# Shaping a minibinder for a CheW-like protein

The target is a CheW-like domain-containing protein from Gammaproteobacteria.

Target sequence: MNPFALLVDIDRRSRAKALGIPQQVEVRRTWSGIGFRLGDVHLLSAMGEVREILEYPSLTRVPGAQEWVRGIANVRGNLLTIVDMNGFFFGKPTTIRNRTRVLELRHGGLAAGLVVDEVFGMRHFFDEDKTNDKPLTEEALMALMNGGYRQGDRIWGELNMYKLAEDPRFLHVAAQH

Starting minibinder, 75 residues: MTKEEIRDKQIELAKKIAEALLPDAGEIVDVQYFGVSDDEGQVVVNFESGEAVEVTFGDAKKVSPENVKVIILER

Co-folded model of the target and the binder:
């Protein structure tokens, strides 16, 4: 850390202390994304692509929709189309459990909630962790990945939410009009 | 407090923390809320500069500066 950066860091910690914030304030220069699980596949969504992680909501079913469309949820006055991602990619519904979460995706005019098996929160990776390798899974899911990040023995696939939001099969479901 | 009231207060506190830590980063351009588990919540506050502040609440049902972890994310 250069001397100027050190002075900025000391000033930031002093401000944090004055606010009663804990002494541990870290600075990181890493790639960051939300970690989640879909079946046995570990995935990442780049920071900023997912607005919120929600508990599985109460739903209104949509008659005639694809089986992987769980329904419509009202989240703080806003309607989200709830899409079962295991159903979409693997042809089988997600088993809803206490750890089941919904990733709120907003992209252009699209408002969708993506049902996933588990969420691990914000994950941080160094540049040397980046790899062109992808976790092995269904080709349709692998096609939506920007490679991945290696951490220990695991490869986390970086799911490109922009590509997903623009996929015709996904849009046909999420948009329904 | 309800879960929604806790969420709103955690967001409010995280924005205050972020603005105090990064006064020169410009305006807040986005806020994300991540209820990772029943025990832990995270808020990410994004600035015009491209810098962000990640605030993790060690008790997802409380709004207190005493048990937060703060990470400044630089680009």
């Amino acid at each position: 850390m250069n001397p100027f950066a050190l002075l900025v860091d000391i000033d930031r910690r002093s401000r944090a202390k004055a606010l009663g914030i804990p002494q541990q304030v870290e600075v990181r220069r890493t790639w960051s994304g939300i970690g989640f699980r879909l079946g046995d596949v570990h995935l990442l969504s780049a920071m900023g692509e997912v607005r919120e992680i929600l508990e599985y909501p109460s739903l209104t079913r949509v008659p005639g929709a694809q089986e992987w469309v769980r329904g419509i949820a009202n989240v703080r006055g806003n309607l989200l189309t709830i899409v079962d991602m295991n159903g979409f990619f693997f042809g089988k519904p997600t088993t809803i459990r206490n750890r089941t979460r919904v990733l709120e995706l907003r992209h252009g005019g699209l408002a969708a909630g993506l049902v996933v098996d588990e969420v691990f929160g914000m994950r941080h990776f160094f540049d040397e962790d980046k790899t062109n390798d992808k976790p092995l899974t269904e080709e349709a899911l692998m096609a939506l990945m920007n490679g991945g990040y290696r951490q220990g023995d695991r490869i986390w696939g970086e799911l490109n939410m922009y590509k997903l939001a623009e996929d015709p099969r996904f849009l046909h479901v999420a948009a329904q009009h | 407090m309800t879960k929604e009231e806790i969420r709103d207060k955690q967001i409010e506190l995280a924005k205050k923390i972020a603005e105090a830590l990064l006064p020169d980063a410009g305006e807040i351009v986005d806020v994300q809320y991540f209820g990772v588990s029943d025990d832990e919540g995270q808020v990410v506050v994004n600035f015009e500069s491209g810098e962000a502040v990640e605030v993790t609440f060690g008790d997802a049902k409380k709004v207190s500066p005493e048990n937060v972890k703060v990470i400044i994310l630089e680009r």

Every structure and binding effect described here is a computed prediction, with no measurement behind it.

## Round 1: L22M, F34M, E66Y

The starting binder is the first template, the design that replacements are made in and judged against. Together, L22M, F34M and E66Y are expected to reduce affinity, so they are dropped.

F34, on the binder's first strand, nestles against target I34, E52, I53 and M122. Methionine keeps only I34 and I53, and binder Q42 loses its hydrogen bond to the target's M122 backbone. Loop positions 22 and 66 hardly engage the target before or after. The missing aromatic ring is a plausible cause, though it is not tested alone.

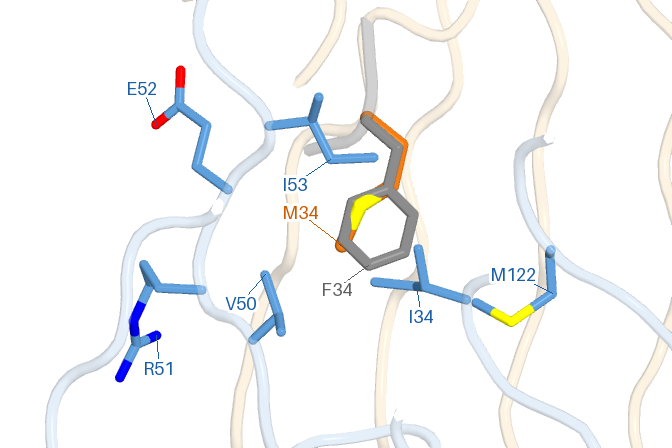
Binder F34M, with the old side chain in gray, the new one in orange and target residues including I34, E52, I53 and M122 in blue. Each close-up shows one of several predicted models, with close polar atoms joined by dashes; only those that persist from model to model count as bonds in the text.

## Round 2: Q32H

The single replacement Q32H is computed to be unfavorable, and the template stands. The glutamine, also on strand 1, lies against target R51. With histidine, the binding geometry is too uncertain to read. A stiffer ring may suit the space beside that arginine less well than a flexible amide, but this is conjecture.

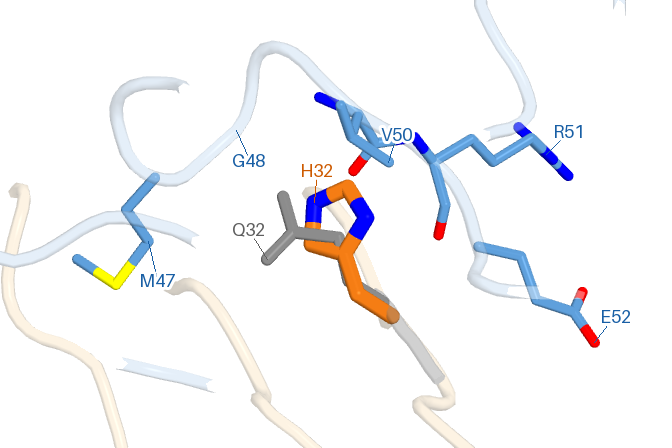
Binder Q32H near target V50, R51 and E52.

## Round 3: L22H, E54D

Pairing L22H with E54D is expected to reduce affinity, and neither is kept. From strand 3, binder E54 rests on target M122 and hydrogen-bonds to H124. Aspartate has the same charge but is one carbon shorter, and it only grazes both. Position 22 stays at the fringe of target R12, while contacts elsewhere show both gains and losses. Lost reach at position 54 seems the likelier explanation.

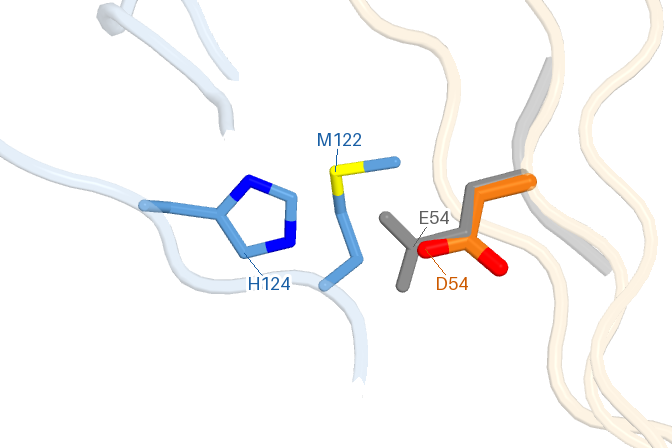
Binder E54D beside target M122 and H124.

## Round 4: V36P, E51Q, E74D

Predicted affinity is essentially unchanged by V36P, E51Q and E74D, so the template stays.

Proline on strand 1 gives up the valine's contacts with target F120 and G121. Binder E51 on strand 3 and E74 on strand 4 both form salt bridges with target R12, and both bridges disappear. D74 also loses touch with target V27, but retains the salt bridge to R29 and the backbone hydrogen bond with R28. The contacts do not explain why these losses cost so little.

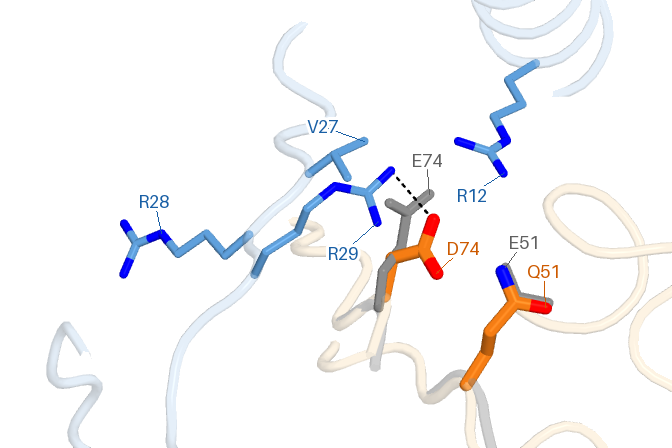
Binder E74D and E51Q with target R12, V27, R28 and R29.

## Round 5: I72L, E74L, R75D

The combination of I72L, E74L and R75D is computed to be neutral and is not adopted.

Leucine at 72 does what isoleucine does, lying against target R12, V25 and V27 while its backbone pairs with E26 and R28. Leucine at 74 forfeits the salt bridges to target R12 and R29 but keeps the V27 contact and the backbone bond with R28. At the binder's tip, R75 only skims target M47, whereas D75 makes a backbone hydrogen bond to R29. Backbone pairing may matter more along this strand than the salt bridges do.

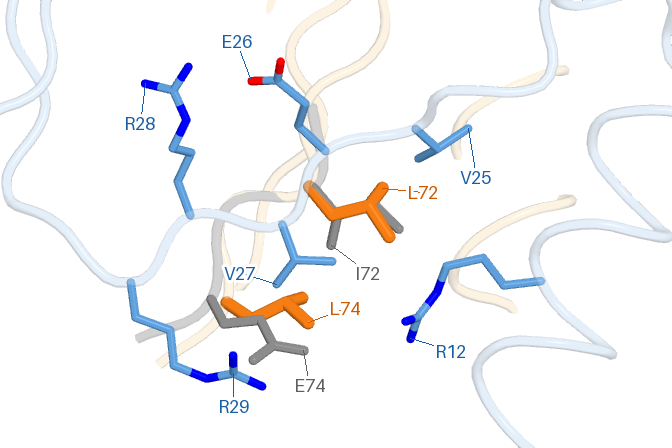
Binder I72L and E74L alongside target R12 and V25 through R29.

## Round 6: E74R

On its own, E74R is expected to reduce affinity, so glutamate remains. Arginine preserves the contact with target V27 and the backbone bond with R28, but brings a positive charge close to R12 and R29. Since designs carrying aspartate or leucine here hold level, repulsion is a better explanation than the missing salt bridges alone.

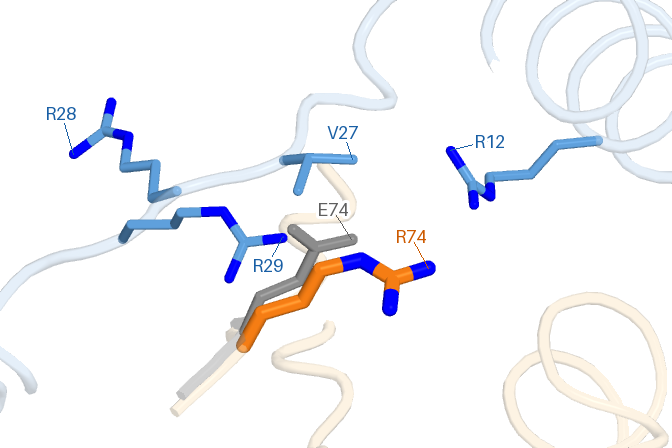
Binder E74R with target R12, V27, R28 and R29.

## Round 7: V68I, V70I, L73F

Making V68I, V70I and L73F together is computed to be strongly unfavorable, and all are discarded. On the template's fourth strand, V68 touches target I21, V70 meets V25 and pairs its backbone with E26, and L73 sits against M47 and H124. The variant cannot be placed reliably on the target. Each side chain grows, so crowding is possible, but no single replacement can be blamed.

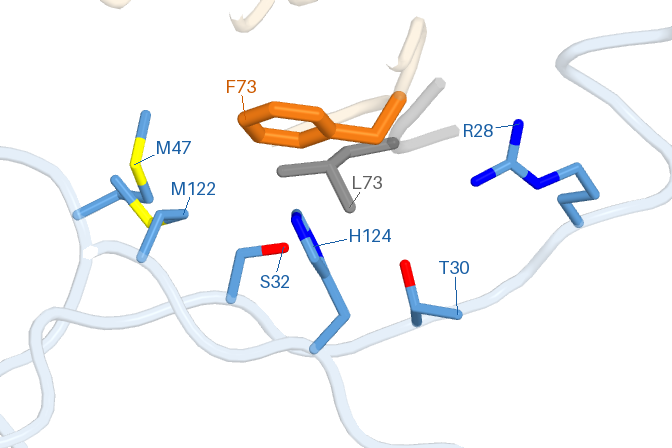
Binder L73F among target residues including S32, M47 and H124.

## Round 8: P65T

P65T makes no appreciable difference to predicted affinity, and the template keeps its proline. This loop residue brushes the target from L19 through P22, and threonine brushes just L19 and G20. With such light contact, there is probably little to lose.

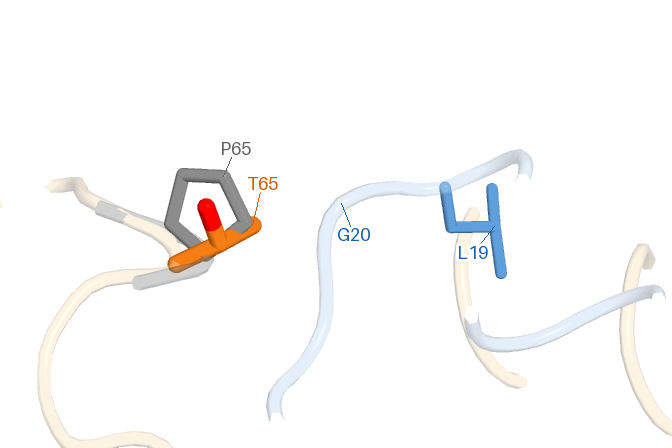
Binder P65T next to target L19 and G20.

## Round 9: I17L, V68E, L73I

A large drop in affinity is expected from I17L, V68E and L73I, which are set aside. In the template, I17 on the first helix joins V68 in contacting target I21, while L73 meets target M47 and H124. The variant's placement is too doubtful to assign new contacts. A charge beside the nonpolar target I21 could be costly, as could the altered branching at binder positions 17 and 73.

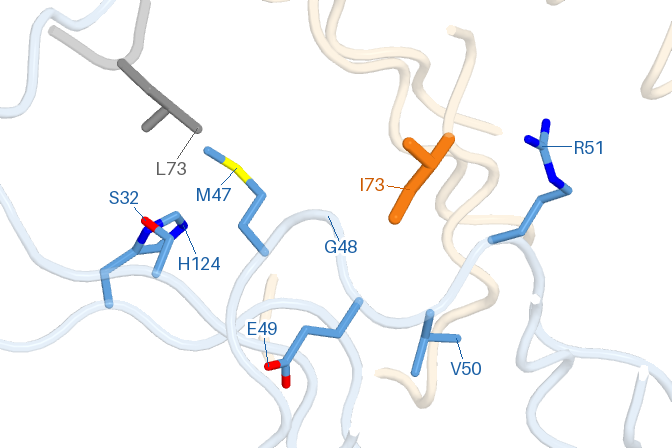
Binder L73I, with the variant laid onto the template's pose, near target S32, M47 and H124.

## Round 10: L22F, F34H, E66R

The set L22F, F34H and E66R is computed to be unfavorable and goes no further. No dependable picture of this complex emerges. Of the original residues, only F34 makes substantial contact, with the patch around target I34, I53 and M122. Histidine is smaller and more polar, so the result fits a preference for phenylalanine. As in round 1, however, the two loop positions change too.

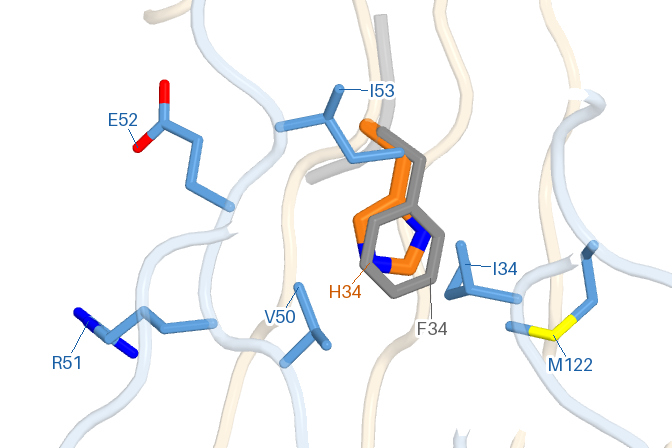
Binder F34H with target residues including I34, E52, I53 and M122.

## Round 11: I72V, L73Q

With I72V and L73Q, affinity is expected to stay about level, and the template is retained.

The smaller valine loses target R12 and V25 but keeps V27 and the backbone bonds with E26 and R28. Glutamine trades the leucine's contacts with target M47 and H124 for a hydrogen bond to S32. Elsewhere, binder Q42 and E54 lose contacts with target M122, and E54 settles against H124. Strand 4 again appears to tolerate side-chain changes when its backbone pairing survives.

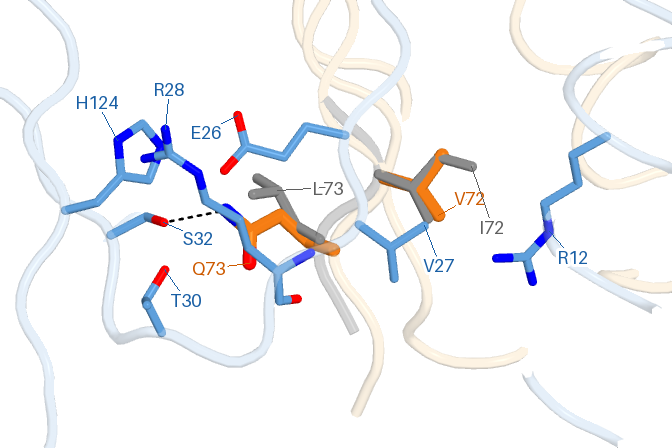
Binder I72V and L73Q with target residues including R12, V27, S32 and H124.

## Round 12: I17T, L22M

I17T plus L22M is computed to be neutral, so neither carries forward. Threonine still reaches target I21, perhaps because it shares isoleucine's branched shape and offers a methyl group. Methionine at 22, like leucine, scarcely meets target R12.

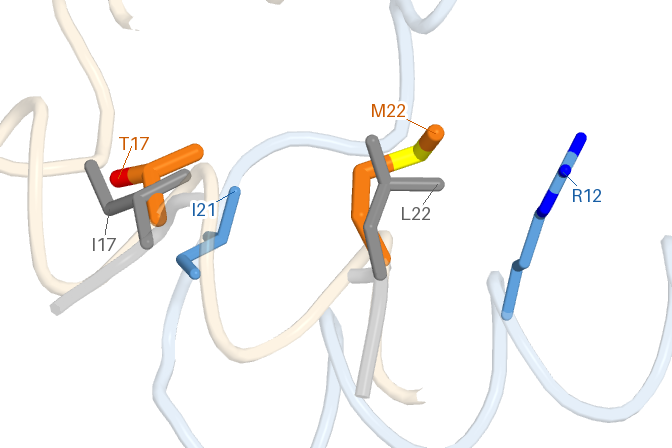
Binder I17T and L22M with target I21 and R12.

## Round 13: G58L, V68T

Together, G58L and V68T are expected to enhance affinity, and this variant becomes the template.

The loop glycine has no lasting contact, while leucine just reaches target Q23. Threonine, similar to valine in size but more polar, eases off target I21 and only skims it and P22. Meanwhile binder P65 settles onto target L19, and binder L21 loses target A16. The binder may sit better against this stretch of the target, but the contacts offer no clear explanation and do not separate the two replacements.

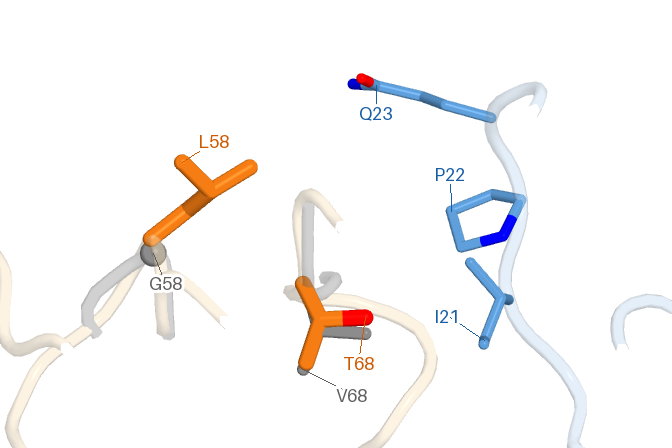
Binder V68T and G58L beside target I21, P22 and Q23.

## Round 14: G35S

G35S is computed to be favorable and joins the template. Glycine at this point in strand 1 makes only glancing contact with target I53 and R101. Serine forms a backbone-to-backbone hydrogen bond with I53, and its backbone also bonds to R101. In the binder's helix, K3 closes in on target E55 and L21 regains target A16.

The new bonds at 35 use main-chain atoms that glycine also has. Serine probably helps by restricting a flexible backbone, favoring the extended shape needed for strand pairing.

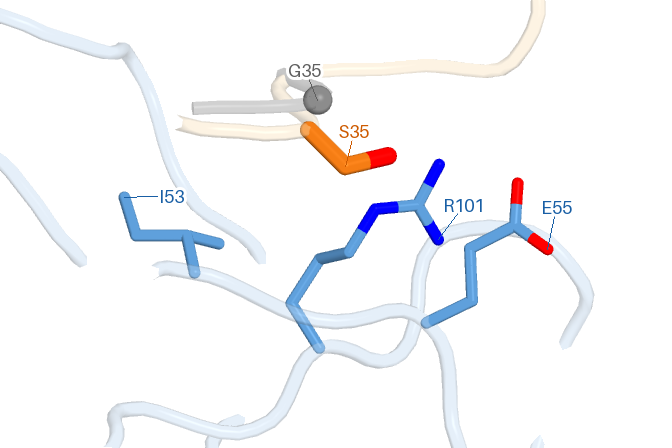
Binder G35S with target I53, E55 and R101.

## Round 15: L73F

Tried alone, L73F is expected to reduce affinity, so leucine stays. The ring keeps the contacts with target M47 and H124 and adds S32. Further along the strand, though, binder V70 switches its backbone pairing from target E26 to Q23 and V25, and binder P65 leaves target L19.

The extra bulk seems to push the neighboring pairing out of register, outweighing the local gain. It may also contribute to the result in round 7.

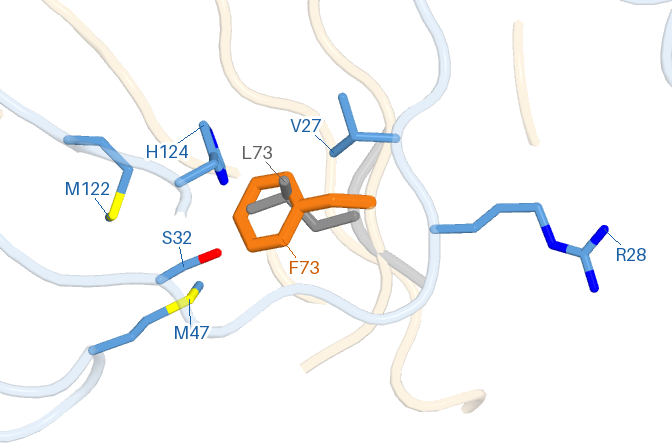
Binder L73F with target residues including R28, S32, M47 and H124.

## Round 16: D30E, Y33F, G41D

Enhanced affinity is expected from D30E, Y33F and G41D, and all three enter the template.

By this stage, binder positions 30 and 41 have no persistent target contact, and the replacements add none. Phenylalanine at 33, like tyrosine, lies against target E52 and pairs its backbone with I53. Binder D38 even loses a salt bridge with target R101. The contacts leave this gain unexplained.

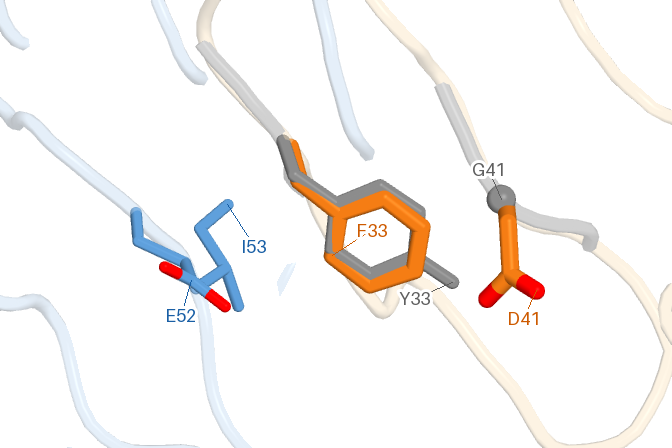
Binder Y33F and G41D, shown with target E52 and I53.

## Round 17: E51S

E51S leaves predicted affinity about where it is and is not taken up. Binder E51, which forms a salt bridge with target R12 in the starting design, only grazes it in the current template. Serine loses even that, apparently at little cost, in line with round 4.

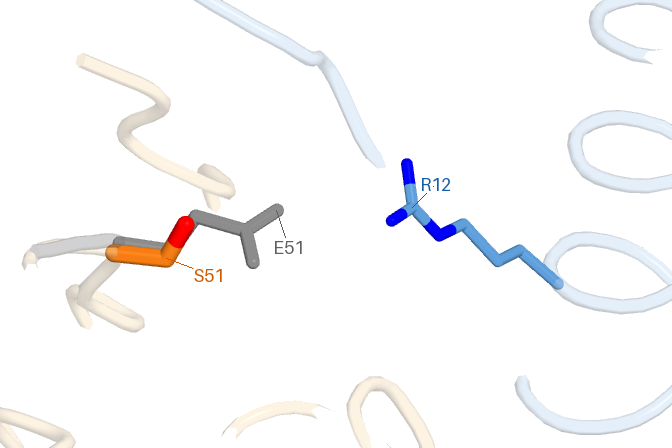
Binder E51S near target R12.

## The final design

The best design is the template from round 16, carrying D30E, Y33F, G35S, G41D, G58L and V68T. It is computed to be far more favorable than the start, and its interface is predicted with confidence.

Final sequence: MTKEEIRDKQIELAKKIAEALLPDAGEIVEVQFFSVSDDEDQVVVNFESGEAVEVTFLDAKKVSPENTKVIILER

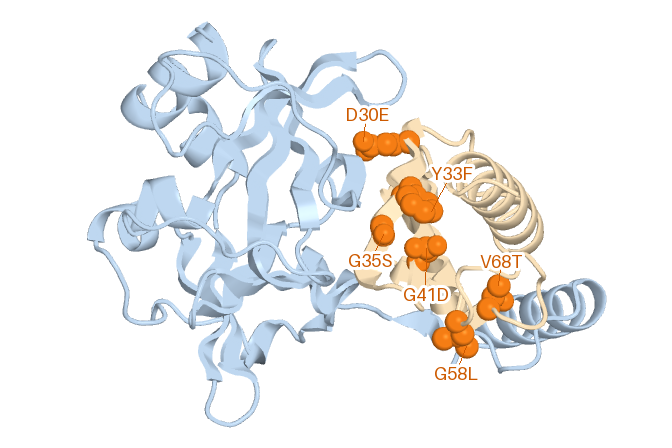
The whole final complex, with the target in pale blue, the binder in pale orange and side chains that differ from the start as orange spheres.

## What this target wants from a binder

The predictions favor a binder that pairs backbones with two target strands. Binder positions 33 and 35 bond to target I53, with serine preferred over glycine at 35, the only gain traced to a single replacement. Between them, a large nonpolar ring at 34 appears best suited to target I34, I53 and M122. Nearby, binder position 54 seems to need glutamate's reach to bond with target H124.

On the other strand, binder V70, I72 and E74 pair with target E26 and R28. Medium-sized aliphatic side chains suit 72, leucine or glutamine is accepted at 73, and 74 can be acidic or neutral. Threonine at 68 is favored together with leucine at 58. The binder's helix completes the interface: K3, E4 and R7 form salt bridges with target E55, R76 and E52, while nonpolar I17, A20 and L21 cover the area around target A16 and L19.

The predictions argue against a positive charge at binder position 74, phenylalanine at 73 and histidine at 32. Less certainly, they disfavor replacing F34, shortening E54, or putting a larger or charged residue at 68. Above all, they favor side chains that fit without disturbing the backbone pairing.